# A two-helix minibinder against a Mucilaginibacter response regulator

The surface this binder covers, on a response regulator from Mucilaginibacter, consists of two helical stretches and their adjoining loops. It offers a patch of leucine and valine, an exposed proline and tyrosine, and a border rich in arginine and lysine. The binder, 77 residues long, lays two helices across it. Nothing here is measured: every structure and outcome is computed.

Target sequence: MIHFRTERVLLVAPNIFSVQILANNKQIRHITSVDRVFPAIYEMAPHMIIFDYDYLSQDMERILRRIRTNPYYNKIKICCFKSGQSRKIDSLLKVLGVNHVIYKDDLQHPTKETISHVKSILDSTVTDLLVNASF

Starting binder: GFDEEIFESFLREIHERINALRDLLEELIEENEEDGDEDEEDRELINMLRRQLAAVIEQRRSFLDYRDRVEEAQRRQ

Co-folded model of the target and the binder:
């Protein structure tokens, strides 16, 4: 008997997250290496991928193109978090297939409105993971 | 198996992405020309967008060719 549908999340970022939150939420897989991205997508079939843009930057364009030109991966929701707003970079990420951009500056000094907005994009668990991260 | 609905949906999305890439590329080129001084960061973005656009167009062609081969094989049965 299935009680909940659990959305699987692949998180590609440096090692800045709470070990406790990750250990308690096995639907979230955290990797720190670019060469693990596509093996992880194949292995877990994530519903969402979250990228730390500042960490990956030069590799983001190739990664996004490879995901969005694969008909079996094209439906995966893609979120990026990055230091702050940049009109040209944010526009580029959207055109390359990023669905949502979230700013680290907003997460480091979160307001009630910021938390609500991020929760509407992500779930509460992933939001807590990001808010408690050591950016 | 070939899933025509997945591939047709994908082809529509790739077409929309090509159009979005063209629009952003045009916007950046126009801004760079209006400034009179070229920004090296903008030039690098323009070059990357050109490569991306070419790659996505070629991928679209590859999928259209694949669809044609599948349709031909089905007709022969």
């Amino acid at each position: 008997m299935i009680h909940f549908r659990t959305e699987r999340v692949l998180l590609v970022a440096p090692n800045i997250f709470s070990v406790q939150i990750l250990a308690n939420n096995k639907q979230i897989r955290h990797i720190t290496s670019v060469d693990r991205v596509f093996p992880a997508i194949y292995e877990m079939a994530p519903h969402m991928i979250i990228f730390d843009y500042d960490y990956l930057s030069q590799d983001m364009e190739r990664i996004l193109r490879r995901i969005r030109t694969n008909p079996y991966y094209n439906k995966i929701k893609i979120c990026c978090f990055k230091s702050g707003q940049s009109r040209k970079i944010d526009s580029l990420l959207k055109v390359l297939g990023v669905n949502h951009v979230i700013y680290k500056d907003d997460l480091q000094h979160p307001t009630k409105e910021t938390i609500s907005h991020v929760k509407s994009i992500l779930d509460s668990t992933v939001t807590d993971l990001l808010v408690n991260a050591s950016f | 198996g070939f899933d025509e609905e997945i591939f047709e949906s994908f082809l529509r999305e790739i077409h929309e992405r090509i159009n979005a890439l063209r629009d952003l590329l045009e916007e950046l080129i126009e801004e760079n020309e209006e400034d009179g001084d070229e920004d090296e960061e903008d030039r690098e973005l323009i070059n990357m967008l050109r490569r991306q656009l070419a790659a996505v167009i070629e991928q679209r062609r590859s999928f259209l060719d694949y669809r044609d081969r599948v349709e031909e094989a089905q007709r022969r049965q």

Labels such as R68 always denote target residues, while binder residues are given by position.

## Beside R68 and K88

Round 1 changes R to T at position 17, in the first helix, where the arginine lies against R68 despite their like charges. Of the two, the starting design is predicted to be the better binder by far. The variant has no reliable modelled placement, suggesting that the long side chain contributes more than repulsion costs.

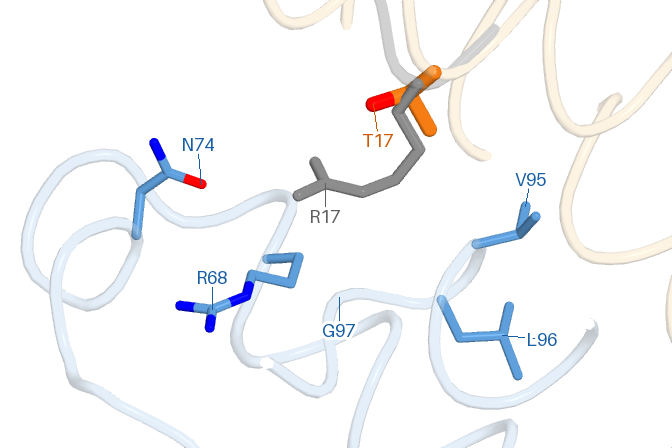
R to T at position 17 near R68, V95 and L96, with the old side chain gray, the new one orange and target residues blue. Here and below, any dashes link polar atoms that lie close in one sampled model; the description keeps to bonds found in a majority of the models.

Round 2 changes L to V at position 45, in the second helix, where the leucine rests on K88. The variant's affinity is estimated to be lower than that of the best design so far, still the starting sequence. Valine only grazes I89 and L92, and position 24 loses contact with L92, so the shorter side chain may leave this region underfilled.

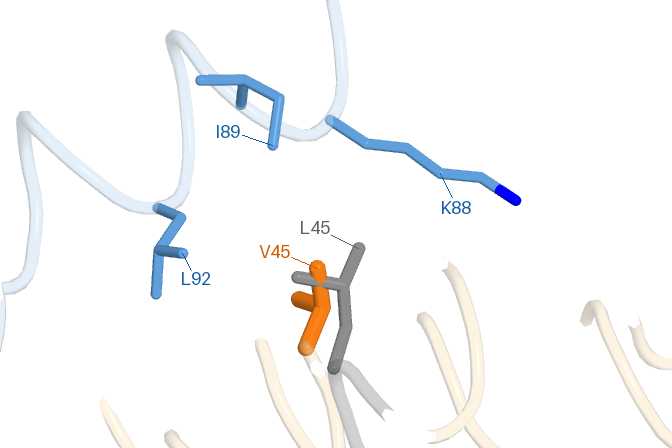
L to V at position 45, with K88, I89 and L92.

Round 3 changes E to L at position 31, where the first helix forms a salt bridge with R87. The model expects binding to fall. Leucine finds no lasting contact, and the missing charge pair is the likely cost.

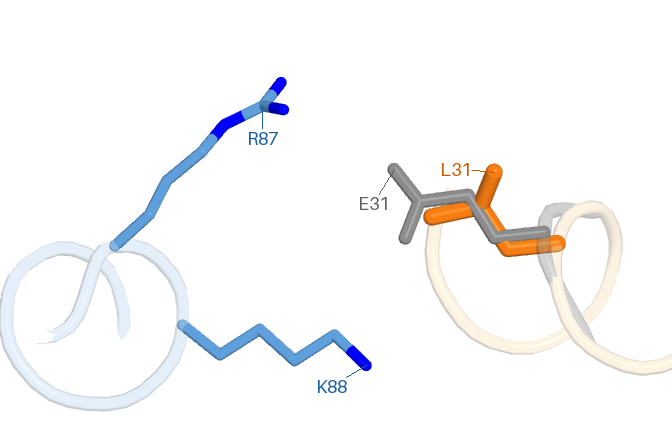
E to L at position 31, with R87 and K88.

Round 4 changes R to Q at position 17, again replacing the arginine against R68. There is reason to expect much weaker binding. Glutamine merely brushes R68, V95 and L96, while position 52 shifts some of its contact from E61 to R65. As with threonine, removing the like charge apparently cannot make up for lost reach.

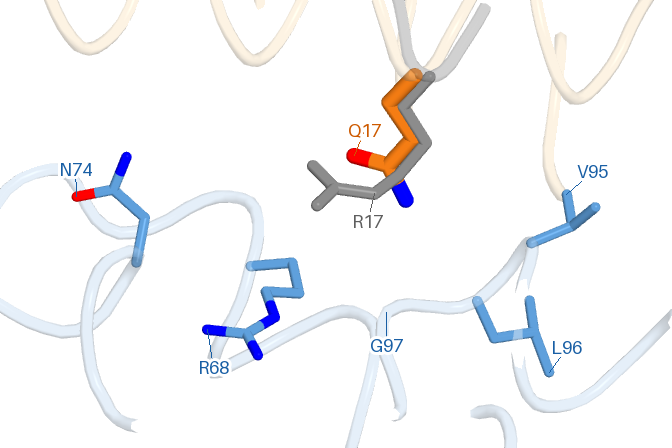
R to Q at position 17, with R68, V95 and L96.

## From E61 to the P71 loop

Round 5 combines S to Y at position 9, L to V at position 49 and Q to L at position 52. The serine hydrogen-bonds to K75 and the leucine meets L92, while the glutamine hydrogen-bonds to E61 and lies against R65 and L96. My read of the prediction is a probable large loss in affinity. The model cannot place this variant with confidence, and no single mutation can be blamed.

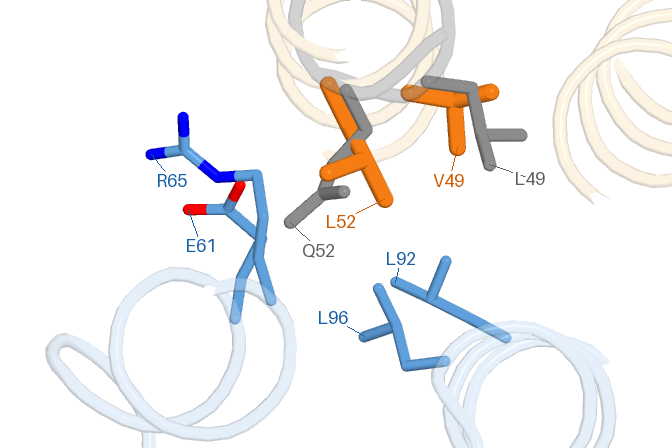
Q to L at position 52 and L to V at position 49, with E61, R65, L92 and L96.

Round 6 changes F to L at position 10, whose ring covers T69, N70, P71 and N74. The best design so far is predicted to bind far better than the variant. No dependable pose emerges. Aromatic rings sit well on proline, and leucine probably cannot cover so broad a loop surface.

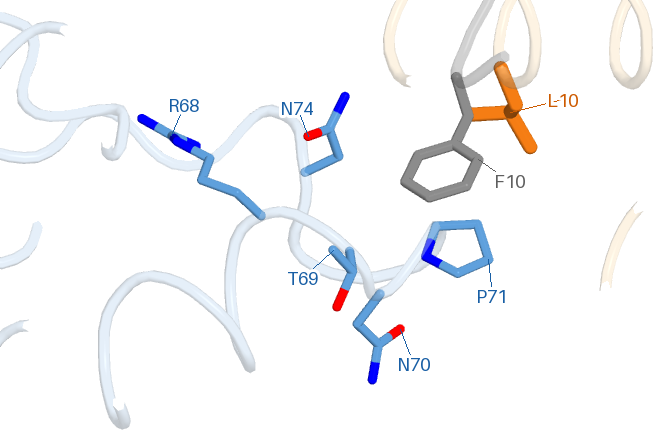
F to L at position 10, with T69, N70, P71 and N74.

Round 7 changes I to L at position 14, where the first helix only just reaches T69. The variant's affinity is estimated to be higher, and it becomes the best design so far. Leucine settles against T69, although position 6 loses contact with P71. Branching farther from the backbone plausibly puts the same bulk closer to the target.

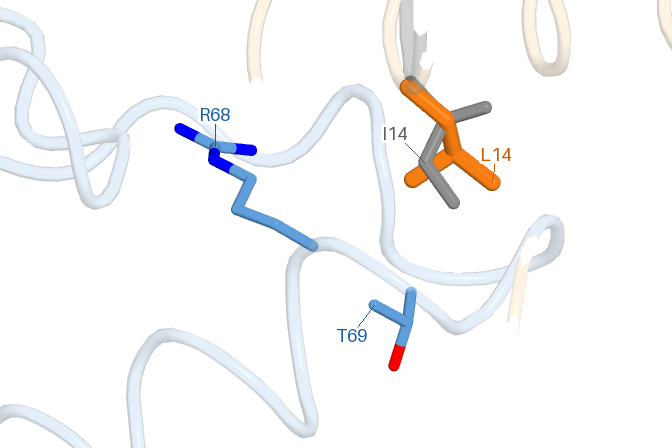
I to L at position 14, with R68 and T69.

## Around L92 and V95

Round 8 combines E to S at position 13, L to M at position 24 and D to E at position 42. The original residues respectively hydrogen-bond to N74, cover S91, L92 and V95, and pair with K88. The model expects binding to fall. Each replacement keeps those partners and some contacts appear elsewhere, but positions 27 and 31 lose their salt bridges to R87. That may explain the decline, though which mutation causes it is unclear.

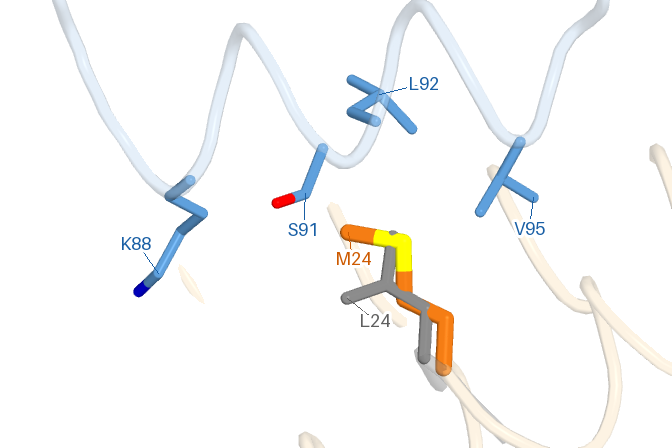
L to M at position 24, with S91, L92 and V95.

Round 9 combines R to A at position 17, A to H at position 20 and L to F at position 21. The arginine lies on R68 and, in this design, hydrogen-bonds to the V95 backbone. The alanine sits on V95, and the leucine skims V95 and L96. Binding can be expected to weaken greatly, and the variant's placement is uncertain. Losing the arginine could suffice, given rounds 1 and 4, but the bulkier neighbours may also crowd V95.

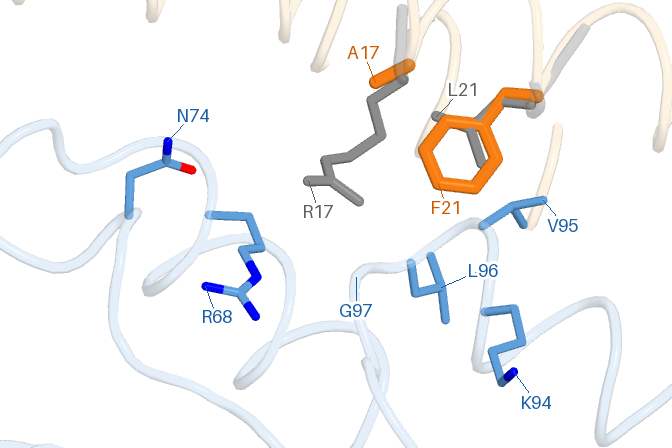
R to A at position 17 and L to F at position 21 near R68, V95 and L96, with the variant laid onto the earlier design's pose.

## Polar contacts at E61 and N74

Round 10 changes Q to S at position 52, where the glutamine hydrogen-bonds to the side chain and backbone of E61 and touches R65 and L96. I read the prediction as a probable gain in affinity, and the variant becomes the best design so far. Serine still hydrogen-bonds to E61, and the valine at position 56 now meets T69, although position 31 loses a salt bridge to K88. A smaller polar residue may let the second helix settle closer.

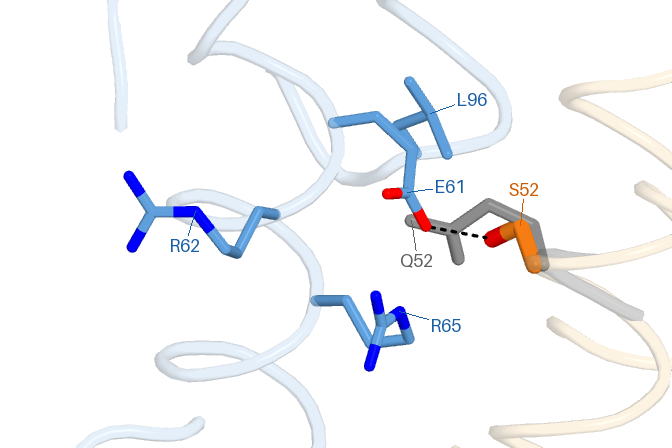
Q to S at position 52, with E61, R65 and L96.

Round 11 combines F to V at position 2, E to V at position 13 and E to Y at position 41. The phenylalanine, in the N-terminal loop, covers P71 and Y72. Position 13 bonds to N74 and K75, and position 41 hardly reaches I89. Of the two, the best design so far is the better predicted binder. Position 2 lets go, position 13 only grazes N74, the tyrosine adds no real contact, and position 56 leaves T69. Any of these losses could contribute.

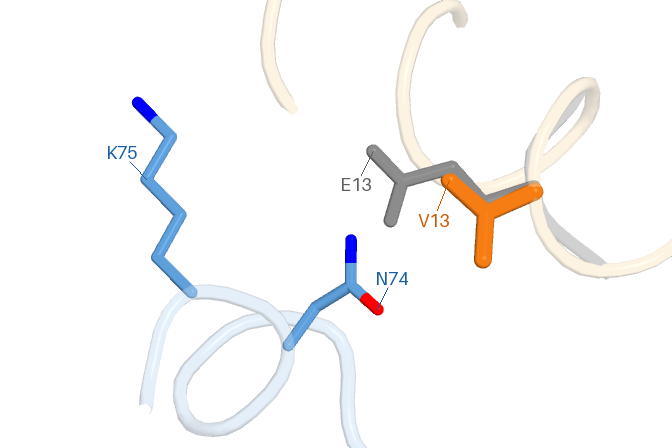
E to V at position 13, with N74 and K75.

## The first helix over V95

Round 12 changes L to I at position 21, which rests on V95. The estimated affinity is close to that of the best design so far, which is retained. Isoleucine makes the same contact, so either branching pattern seems acceptable.

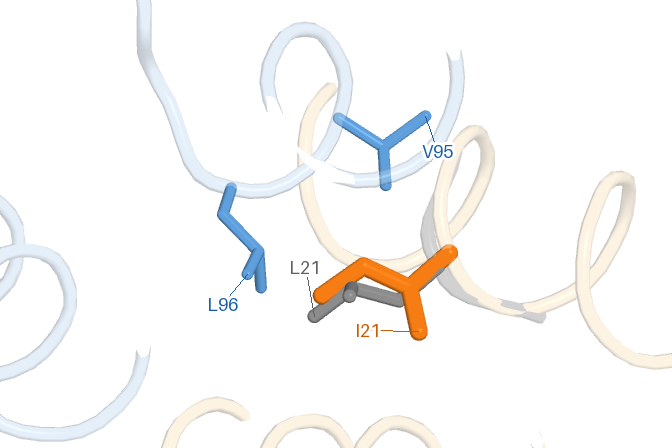
L to I at position 21, with V95 and L96.

Round 13 combines G to V at position 1, A to I at position 20 and L to S at position 28. The glycine has no regular partner, the alanine touches V95, and the leucine lies along K88. The model expects binding to fall sharply and finds no convincing pose. Crowding at V95 and lost packing on K88 are both plausible, but neither is tested alone.

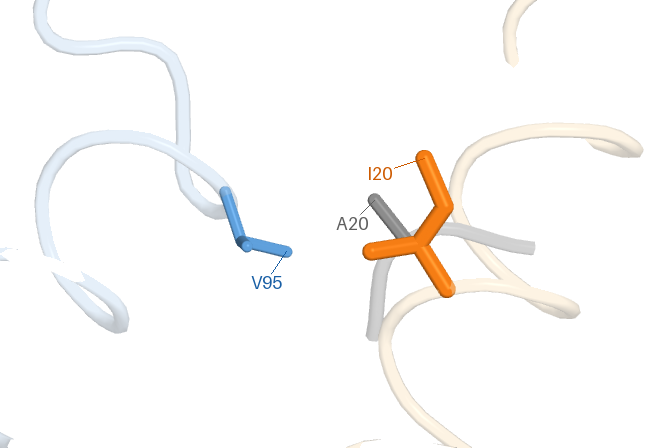
A to I at position 20, with V95.

## The rim, from Y72 to K88

Round 14 combines F to M at position 2, D to T at position 42 and A to S at position 55. The original residues respectively cover P71 and Y72, form a salt bridge with K88, and touch R65. There is reason to expect stronger binding, and all three mutations enter the best design so far. Methionine keeps the loop contacts, threonine hydrogen-bonds to K88, and serine adds a hydrogen bond to R65. The aspartate at position 39, in the binder's connecting loop, now pairs with K88. These polar contacts may help, but the credit belongs to the combination.

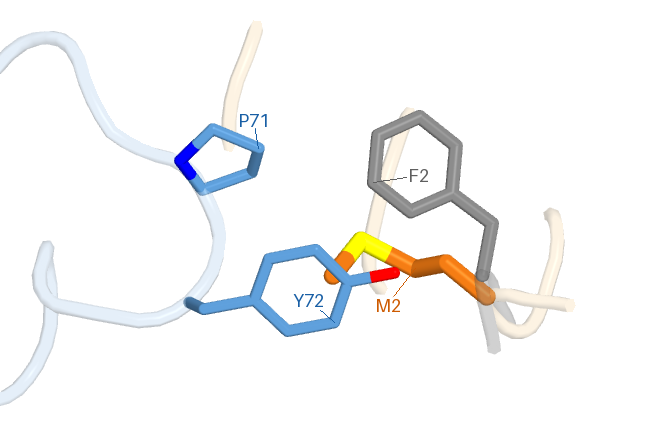
F to M at position 2, with P71 and Y72.

Round 15 changes E to D at position 13, which hydrogen-bonds to N74 and forms a salt bridge with K75. My reading is that predicted affinity probably does not change, and the mutation is not kept. Aspartate preserves both interactions, suggesting that the shorter acid reaches well enough.

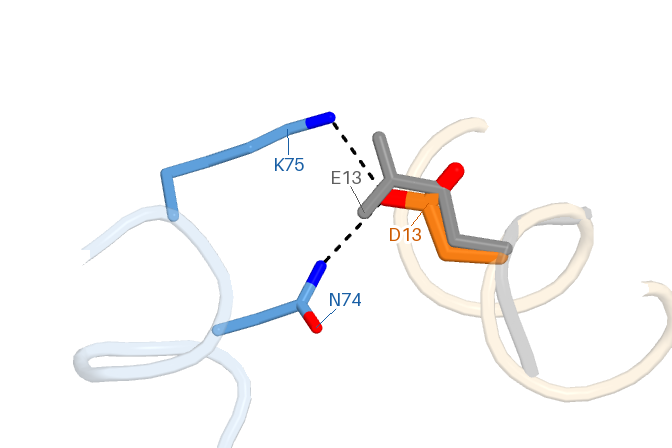
E to D at position 13, with N74 and K75.

Round 16 combines E to D at position 13, L to V at position 45 and M to Q at position 48. The original residues respectively contact N74 and K75, K88 and I89, and E61 and L92. Neither the variant nor the best design so far is predicted to bind better, so nothing is carried forward. Positions 13 and 48 keep their partners. Valine moves onto L92, which position 24 again loses, and position 41 gains contact with I89. The penalty seen in round 2 is absent, perhaps offset by the accompanying mutations or the changed background.

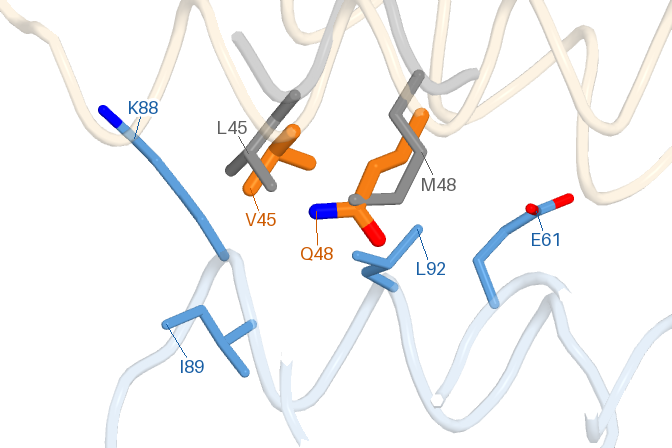
L to V at position 45 and M to Q at position 48, with E61, K88, I89 and L92.

## What the target wants

The best design overall comes from round 14 and carries M at position 2, L at 14, T at 42, S at 52 and S at 55. It is predicted to bind far better than the start, with a confidently modelled interface.

Final binder: GMDEEIFESFLRELHERINALRDLLEELIEENEEDGDEDEETRELINMLRRSLASVIEQRRSFLDYRDRVEEAQRRQ

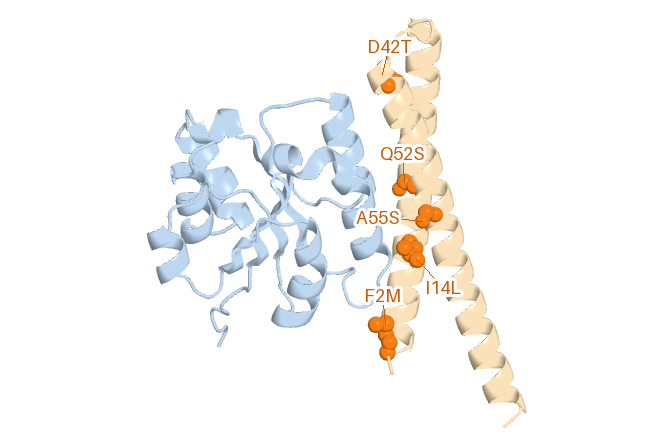
The final complex, with the target pale blue, the binder pale orange and side chains that differ from the start as orange spheres.

The predictions most clearly favor keeping phenylalanine at position 10 over the P71 loop and arginine at 17 between R68 and the V95 backbone. They prefer leucine at 14 against T69 and accept leucine or isoleucine at 21 on V95. Leucines at 24, 28, 45 and 49 supply the packing around K88 and L92, although valine at 45 is tolerated in one combination.

At the polar edges, the predictions favor an acid at 31 facing R87, either acid at 13 facing N74 and K75, and a small serine at 52 facing E61. Methionine at 2, threonine at 42 and serine at 55 are supported only as a set.

The predictions argue against shortening positions 10 or 17 and against giving up the salt bridges to R87. Bulk at position 20 also deserves caution, though it is only tested alongside other mutations.